Student: The target is a ParB family protein from Nostocaceae.

Its sequence is MALATLSSKTLKISEQEAARERITATEQVLKENLTVPETRDLIKNIKARYLIQESSESKEIKAVLQKVSSGLSEATLANASREQLQSLQAILVQKLDEISKLIG

The starting minibinder is SSEEEELEELKEIAEEIIEILEENGFEEIAEIVREAAEEVEGGGSVETVKIVLYYILIRLLAALRRREEEENN

Backbone model:
């Protein structure tokens, strides 16, 4: 079950904090009646948040993320078509999977 | 060595992403991805590239979700 992947090892946090995340995610799924795909997206967003938070403590990473935030302006995103955003999103998911296999 | 092979493979993946970003008008983001990949070659962490891509993905998903809400609500 995808919720089980919110573990202390995966999120690089304490087991108590990981357990809280699993509980919070379960409550959101039930409260909002999330579908299976929506639940999968929720879990990916939680994992991404902790990866970004862990890395943002580095001065170098913080500077890079600020550059990304500036380059992804609301105007830039608004000028792209829905189809372009969807295609780019799908490609990024695929490439992130490839990088994850590379790292291990 | 396998470390050199991993770096070359990462650079190939990054180049594919950069090309797609440029084709879709995201040239500033493409440059940021390029800089992150170059930082890995200079001794930086492969995780930096992964973090940049995750952050871009989060922003794209938020934008797509916002468009769906505006059009369907």
């Amino acid at each position: 079950m995808a919720l089980a992947t919110l573990s202390s090892k995966t999120l690089k946090i304490s087991e108590q904090e990981a357990a809280r995340e699993r509980i919070t995610a379960t409550e959101q799924v039930l409260k909002e009646n999330l579908t299976v795909p929506e639940t999968r997206d929720l879990i990916k967003n939680i994992k991404a948040r902790y990866l970004i938070q862990e890395s943002s403590e580095s001065k170098e990473i913080k500077a890079v993320l600020q550059k990304v935030s500036s380059g992804l302006s609301e105007a830039t995103l608004a000028n792209a078509s829905r189809e372009q955003l969807q295609s780019l999103q799908a490609i990024l998911v695929q490439k992130l999977d490839e990088i994850s296999k590379l790292i291990g | 060595s396998s470390e050199e092979e991993e770096l070359e493979e990462l650079k190939e993946i990054a180049e594919e992403i950069i090309e797609i970003l440029e084709e879709n008008g995201f040239e500033e983001i493409a440059e940021i991805v390029r800089e992150a990949a170059e930082e890995v070659e200079g001794g930086g962490s492969v995780e930096t590239v992964k973090i940049v891509l995750y952050y871009i993905l989060i922003r794209l998903l938020a934008a797509l979700r916002r468009r769906e809400e505006e059009e369907n609500n």

Tutor: All structures and outcomes here come from predictions of the interface, not from measurements.

Student: What does the binder mutation I20T do?

Tutor: It comes out ahead in the prediction and is carried forward. In the binder's first helix, I20 rests against target I91, while threonine touches both I91 and L88. The smaller side chain may fit this patch more easily.

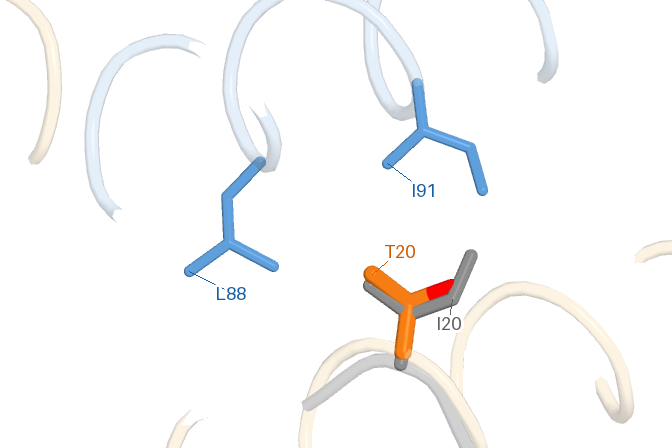
I20T beside target L88 and I91, with the old side chain gray, the new one orange and target residues blue. These views use one predicted model apiece and draw its polar contacts as dashes; the text follows the consensus of the predictions, so the two can differ.

Student: What about V52R+L64V, in the third helix?

Tutor: The pair is computed to be unfavorable against the best design so far, and is dropped. V52 only grazes target V64, L65 and V68, and arginine brings a charge near the nonpolar I61 and V64. The pose shifts, and binder position 64 keeps target L85 but trades Q86 for L88 and Q89. Either mutation could be responsible.

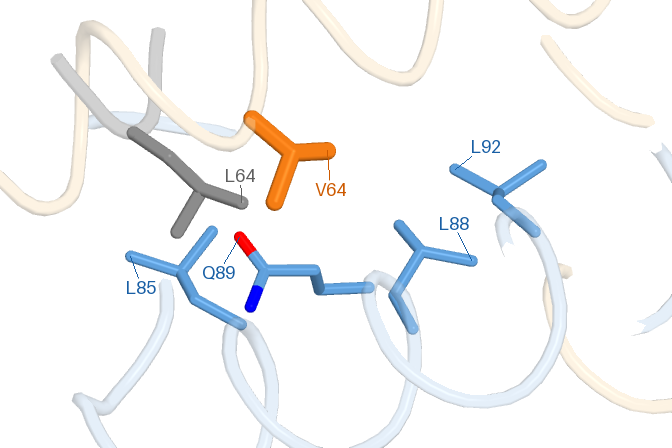
L64V with target L85, L88, Q89 and L92, the old binder overlaid on the new pose.

Student: And E16Y+I32D?

Tutor: That is predicted to be severely damaging. Beforehand, E16 in the first helix forms a salt bridge with target K95, and I32 in the second lies against target K67 and V68. The mutant cannot be placed reliably, so its contacts are unknown. Losing the bridge or putting a charge beside a valine could each be costly.

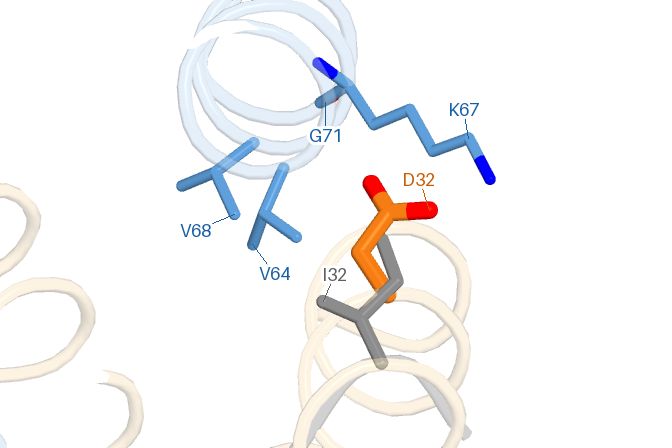
I32D with target V64, K67, V68 and G71.

Student: How does E39D fare?

Tutor: It is predicted to be helpful, and joins I20T. Neither acid at this second-helix position makes a lasting contact with the target, so the contacts do not explain the gain.

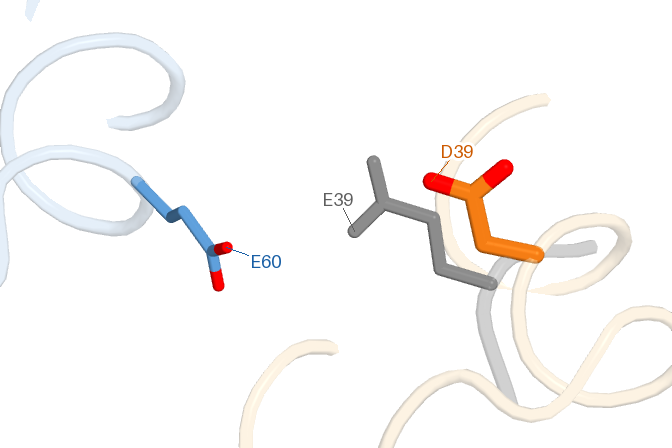
E39D with target E60.

Student: What happens with N24V+I29V?

Tutor: The design is more likely to bind, by the model, and both mutations stay. In the first helix, V24 still touches target Q84 but lacks asparagine's hydrogen bond. In the second, V29 keeps target G71 and L72 and lets go of V68. Between them, binder loop residue F26 gains target L85, while binder I51 gains target L51. The loop may settle better, but neither mutation can be credited alone.

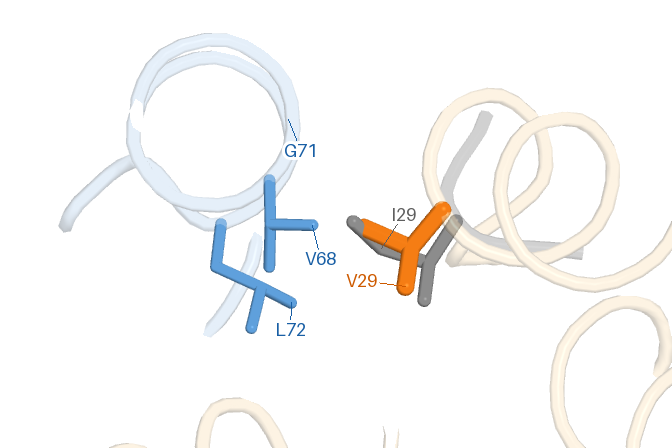
I29V with target V68, G71 and L72.

Student: What does E23R+Y55V do to that design?

Tutor: It comes out behind in the prediction. Position 23 in the first helix only skims target Q84 with either charge. Y55 in the third spans target I52, L65, V68 and S69, whereas valine reaches just L65 and V68. The lost coverage is the likelier cause, though this round does not isolate it.

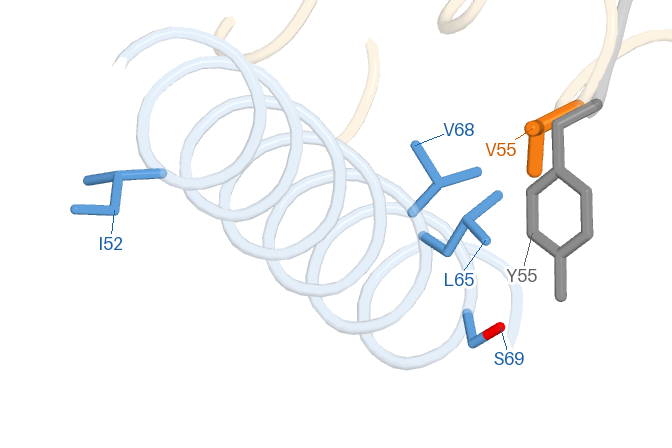
Y55V with target I52, L65, V68 and S69.

Student: And F26I+R59M?

Tutor: Together they are predicted to be harmful. The F26 ring nestles among target L72, T76, L77, A80, L85 and L88, and isoleucine retains only L72 and T76. In the third helix, R59 hydrogen-bonds to target S69 and the L72 backbone; methionine touches both without those bonds. Either the emptier pocket or the missing bonds might matter.

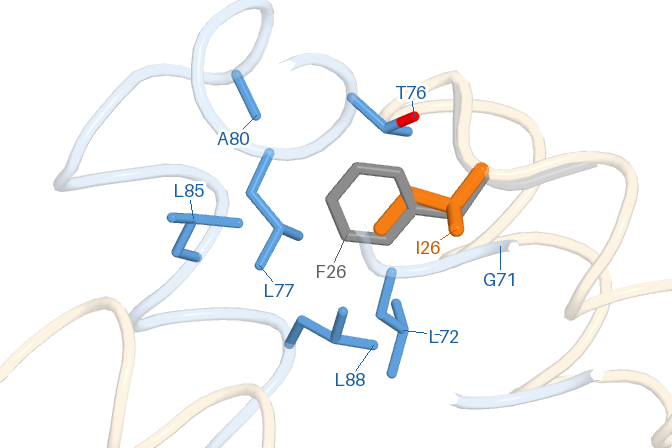
F26I with target L72, T76, L77, A80, L85 and L88.

Student: What about V52T+L64V?

Tutor: By the model, this design is less likely to bind. T52 makes firmer contact with target V64, and the binder's shortened residue 64 still meets target L85 and Q86. Elsewhere, binder I51 loses target L51 and L65, and binder L53 loses target L92. Both unfavorable pairs containing L64V also alter position 52, so the blame remains unclear.

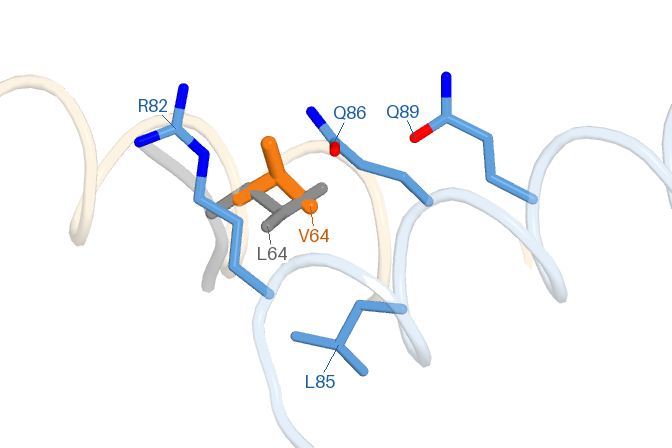
L64V with target R82, L85, Q86 and Q89.

Student: How does I56A+L60Y turn out?

Tutor: It is computed to be strongly unfavorable. In the middle of the third helix, I56 lies against target L72 and L92, and L60 against target L88 and Q89. The mutant has no trustworthy placement. Alanine may leave a cavity, and tyrosine may crowd a space suited to leucine.

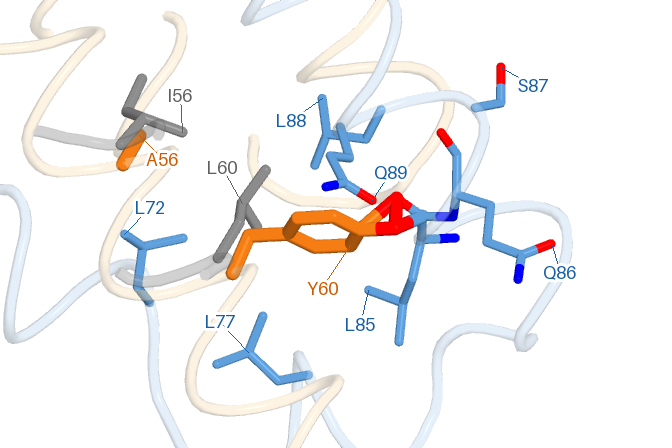
I56A+L60Y with target L72, L77, L85, L88 and Q89.

Student: What does E68I do?

Tutor: It falls far behind in the prediction. Near the end of the third helix, E68 only brushes target R82. Isoleucine engages target L85, Q86 and Q89, but the pose shifts. Despite some gains elsewhere, binder L10, I13 and V24 lose target I99, E98 and Q84, respectively. The added hydrophobic group may draw the binder into a poorer arrangement.

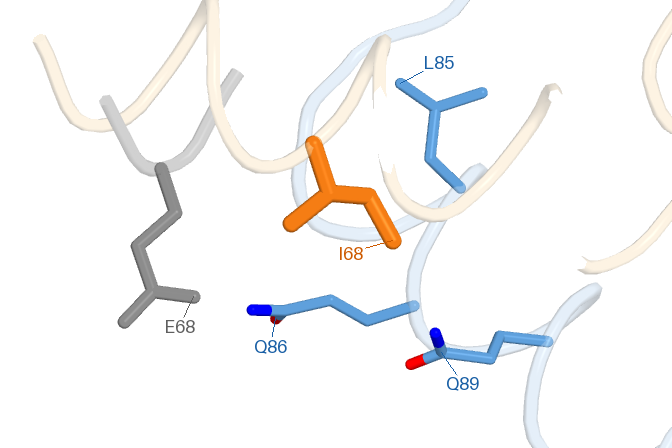
E68I with target L85, Q86 and Q89, the old binder overlaid on the new pose.

Student: And E71A?

Tutor: It is predicted to be harmless, but brings no gain and is not kept. Alanine removes the salt bridge to target R82 and makes no steady contact itself. A bridge so near the helix end is probably exposed to water and worth little.

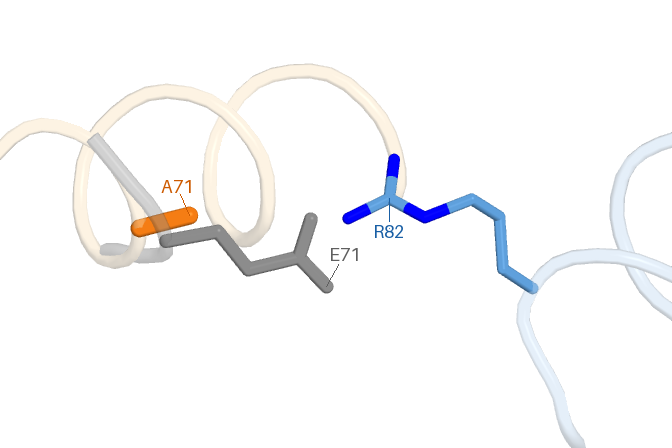
E71A with target R82.

Student: What about T48V?

Tutor: It comes out about level, so T48 stays. Early in the third helix, threonine leans on target I61, which the similarly sized valine hardly reaches. Neither the hydroxyl nor that contact seems important.

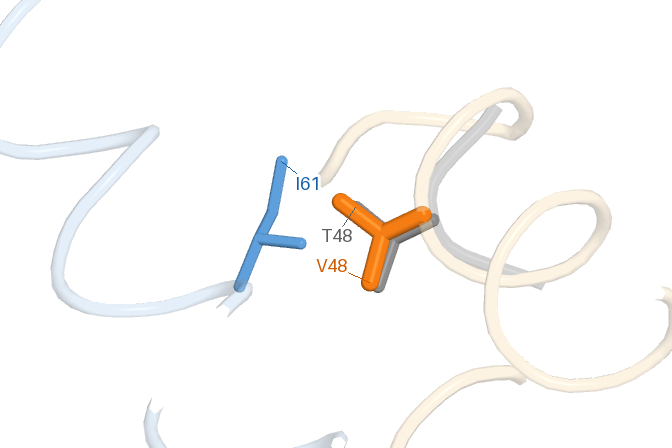
T48V with target I61.

Student: What does Y55V do by itself?

Tutor: It is predicted to be damaging, even without E23R. Here valine keeps target I52, L65 and V68 but misses S69. Binder R59 also loses its hydrogen bond to S69, and binder I51 and L53 lose target L51 and L92, respectively. The large ring may help seat its neighbors.

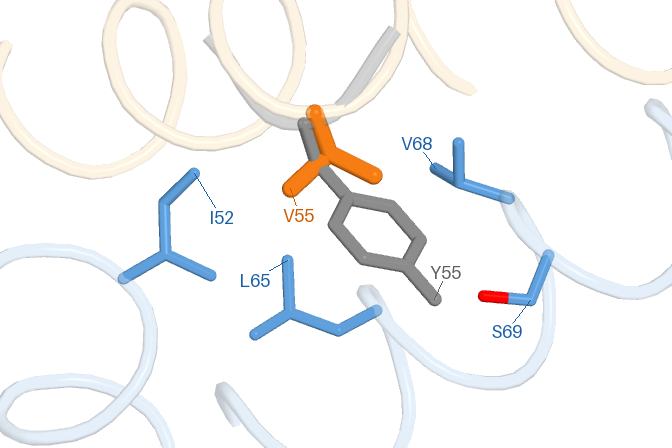
Y55V with target I52, L65, V68 and S69.

Student: How about E16Q+V46F?

Tutor: The pair is predicted to be tolerated, without displacing the best design so far. Glutamine replaces the salt bridge to target K95 with a hydrogen bond. At the start of the third helix, phenylalanine adds target L102 to valine's contact with I103. Unless the effects cancel, neither the charge nor the extra bulk matters much.

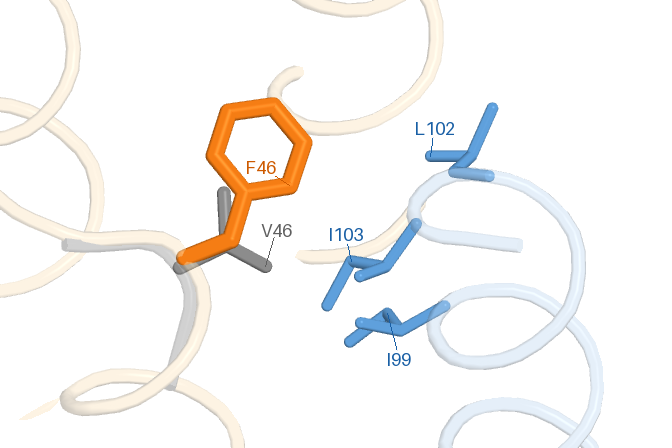
V46F with target I99, L102 and I103.

Student: And Y55L?

Tutor: That mutation is computed to be unfavorable. Leucine keeps target L65 and V68 and adds V64, but gives up I52 and S69. Binder T48 and I51 lose contacts too. As with valine, being hydrophobic seems insufficient without tyrosine's reach, ring or hydroxyl.

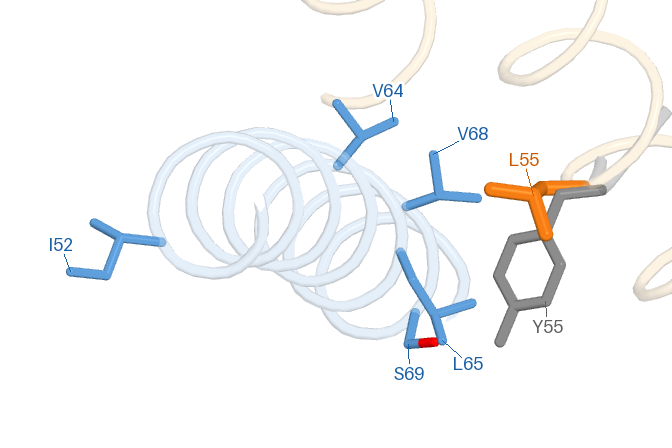
Y55L with target I52, V64, L65, V68 and S69.

Student: What happens with E28Y+T48I?

Tutor: The design is about as likely to bind as before, by the model, and neither is adopted. Position 28 in the second helix touches target G71 as either glutamate or tyrosine. I48 loses steady contact with target I61, again suggesting that position 48 contributes little.

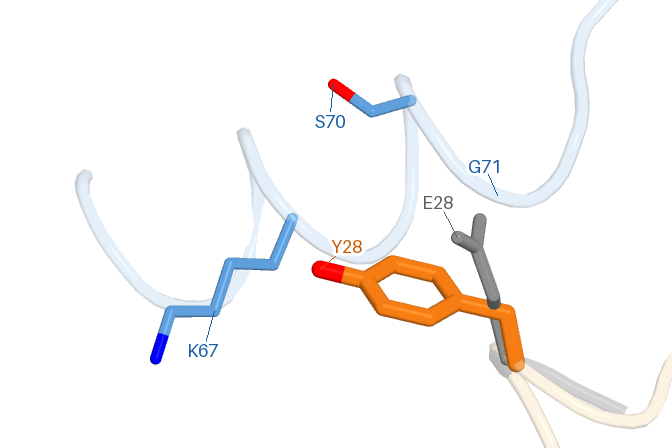
E28Y with target K67, S70 and G71.

Student: What does E6D do?

Tutor: It is computed to be neutral, so E6 remains. Early in the first helix, aspartate settles against target L102, which glutamate only grazes. An acid presumably gains little from touching a leucine.

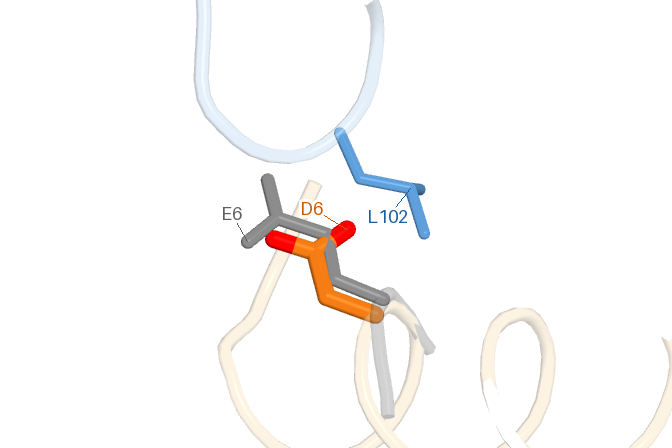
E6D with target L102.

Student: And R59L?

Tutor: It is predicted to be tolerated, with no advantage, and is not kept. Leucine stays against target L72 but cannot make arginine's hydrogen bonds to S69 and the L72 backbone. Those bonds therefore look dispensable. This points toward F26I as the trouble in F26I+R59M, although methionine need not behave like leucine.

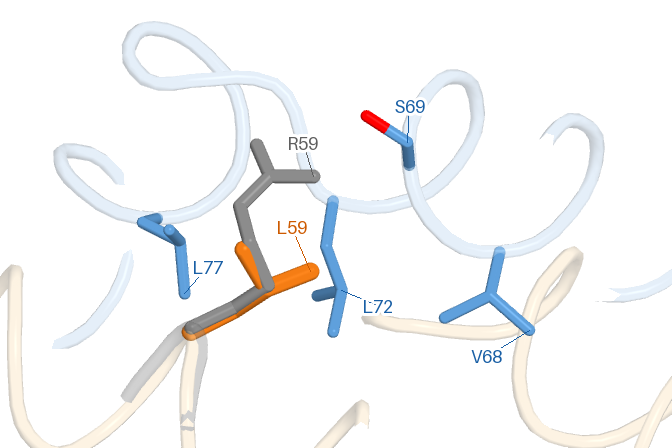
R59L with target V68, S69, L72 and L77.

Student: Which design is best overall?

Tutor: The one carrying I20T+N24V+I29V+E39D. It comes out far ahead of the start in the prediction, with a confidently modelled interface.

Its sequence is SSEEEELEELKEIAEEIIETLEEVGFEEVAEIVREAAEDVEGGGSVETVKIVLYYILIRLLAALRRREEEENN

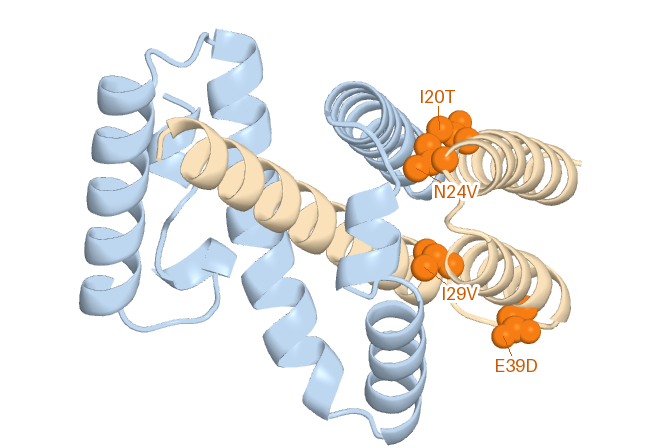
The final complex, with the target pale blue, the binder pale orange and the side chains of I20T+N24V+I29V+E39D as orange spheres.

Student: What does this target want from a binder?

Tutor: The predictions favor well-fitted hydrophobic side chains along its leucine-rich helices. The clearest case is tyrosine at binder position 55, spanning target I52, L65, V68 and S69. Paired mutations suggest, less directly, keeping aromatic F26 in the pocket lined by target L72, L77, L85 and L88, and large aliphatic residues at binder positions 56, 60 and 64, with I32 against target V68. Binder L10, I13 and I17 cover the target helix from L92 to I99, though no round tests them.

Around the binder's loop, the predictions favor compact side chains: threonine at 20, and valines at 24 and 29 as a pair. They also prefer aspartate at 39, for no evident reason. The salt bridges of binder E16 and E71 and the hydrogen bonds of R59 each appear replaceable.

They disfavor valine or leucine at binder position 55 and isoleucine at 68, where new contacts come with a shifted pose. They also warn against E16Y+I32D, I56A+L60Y, F26I+R59M, and changing V52 while shortening L64.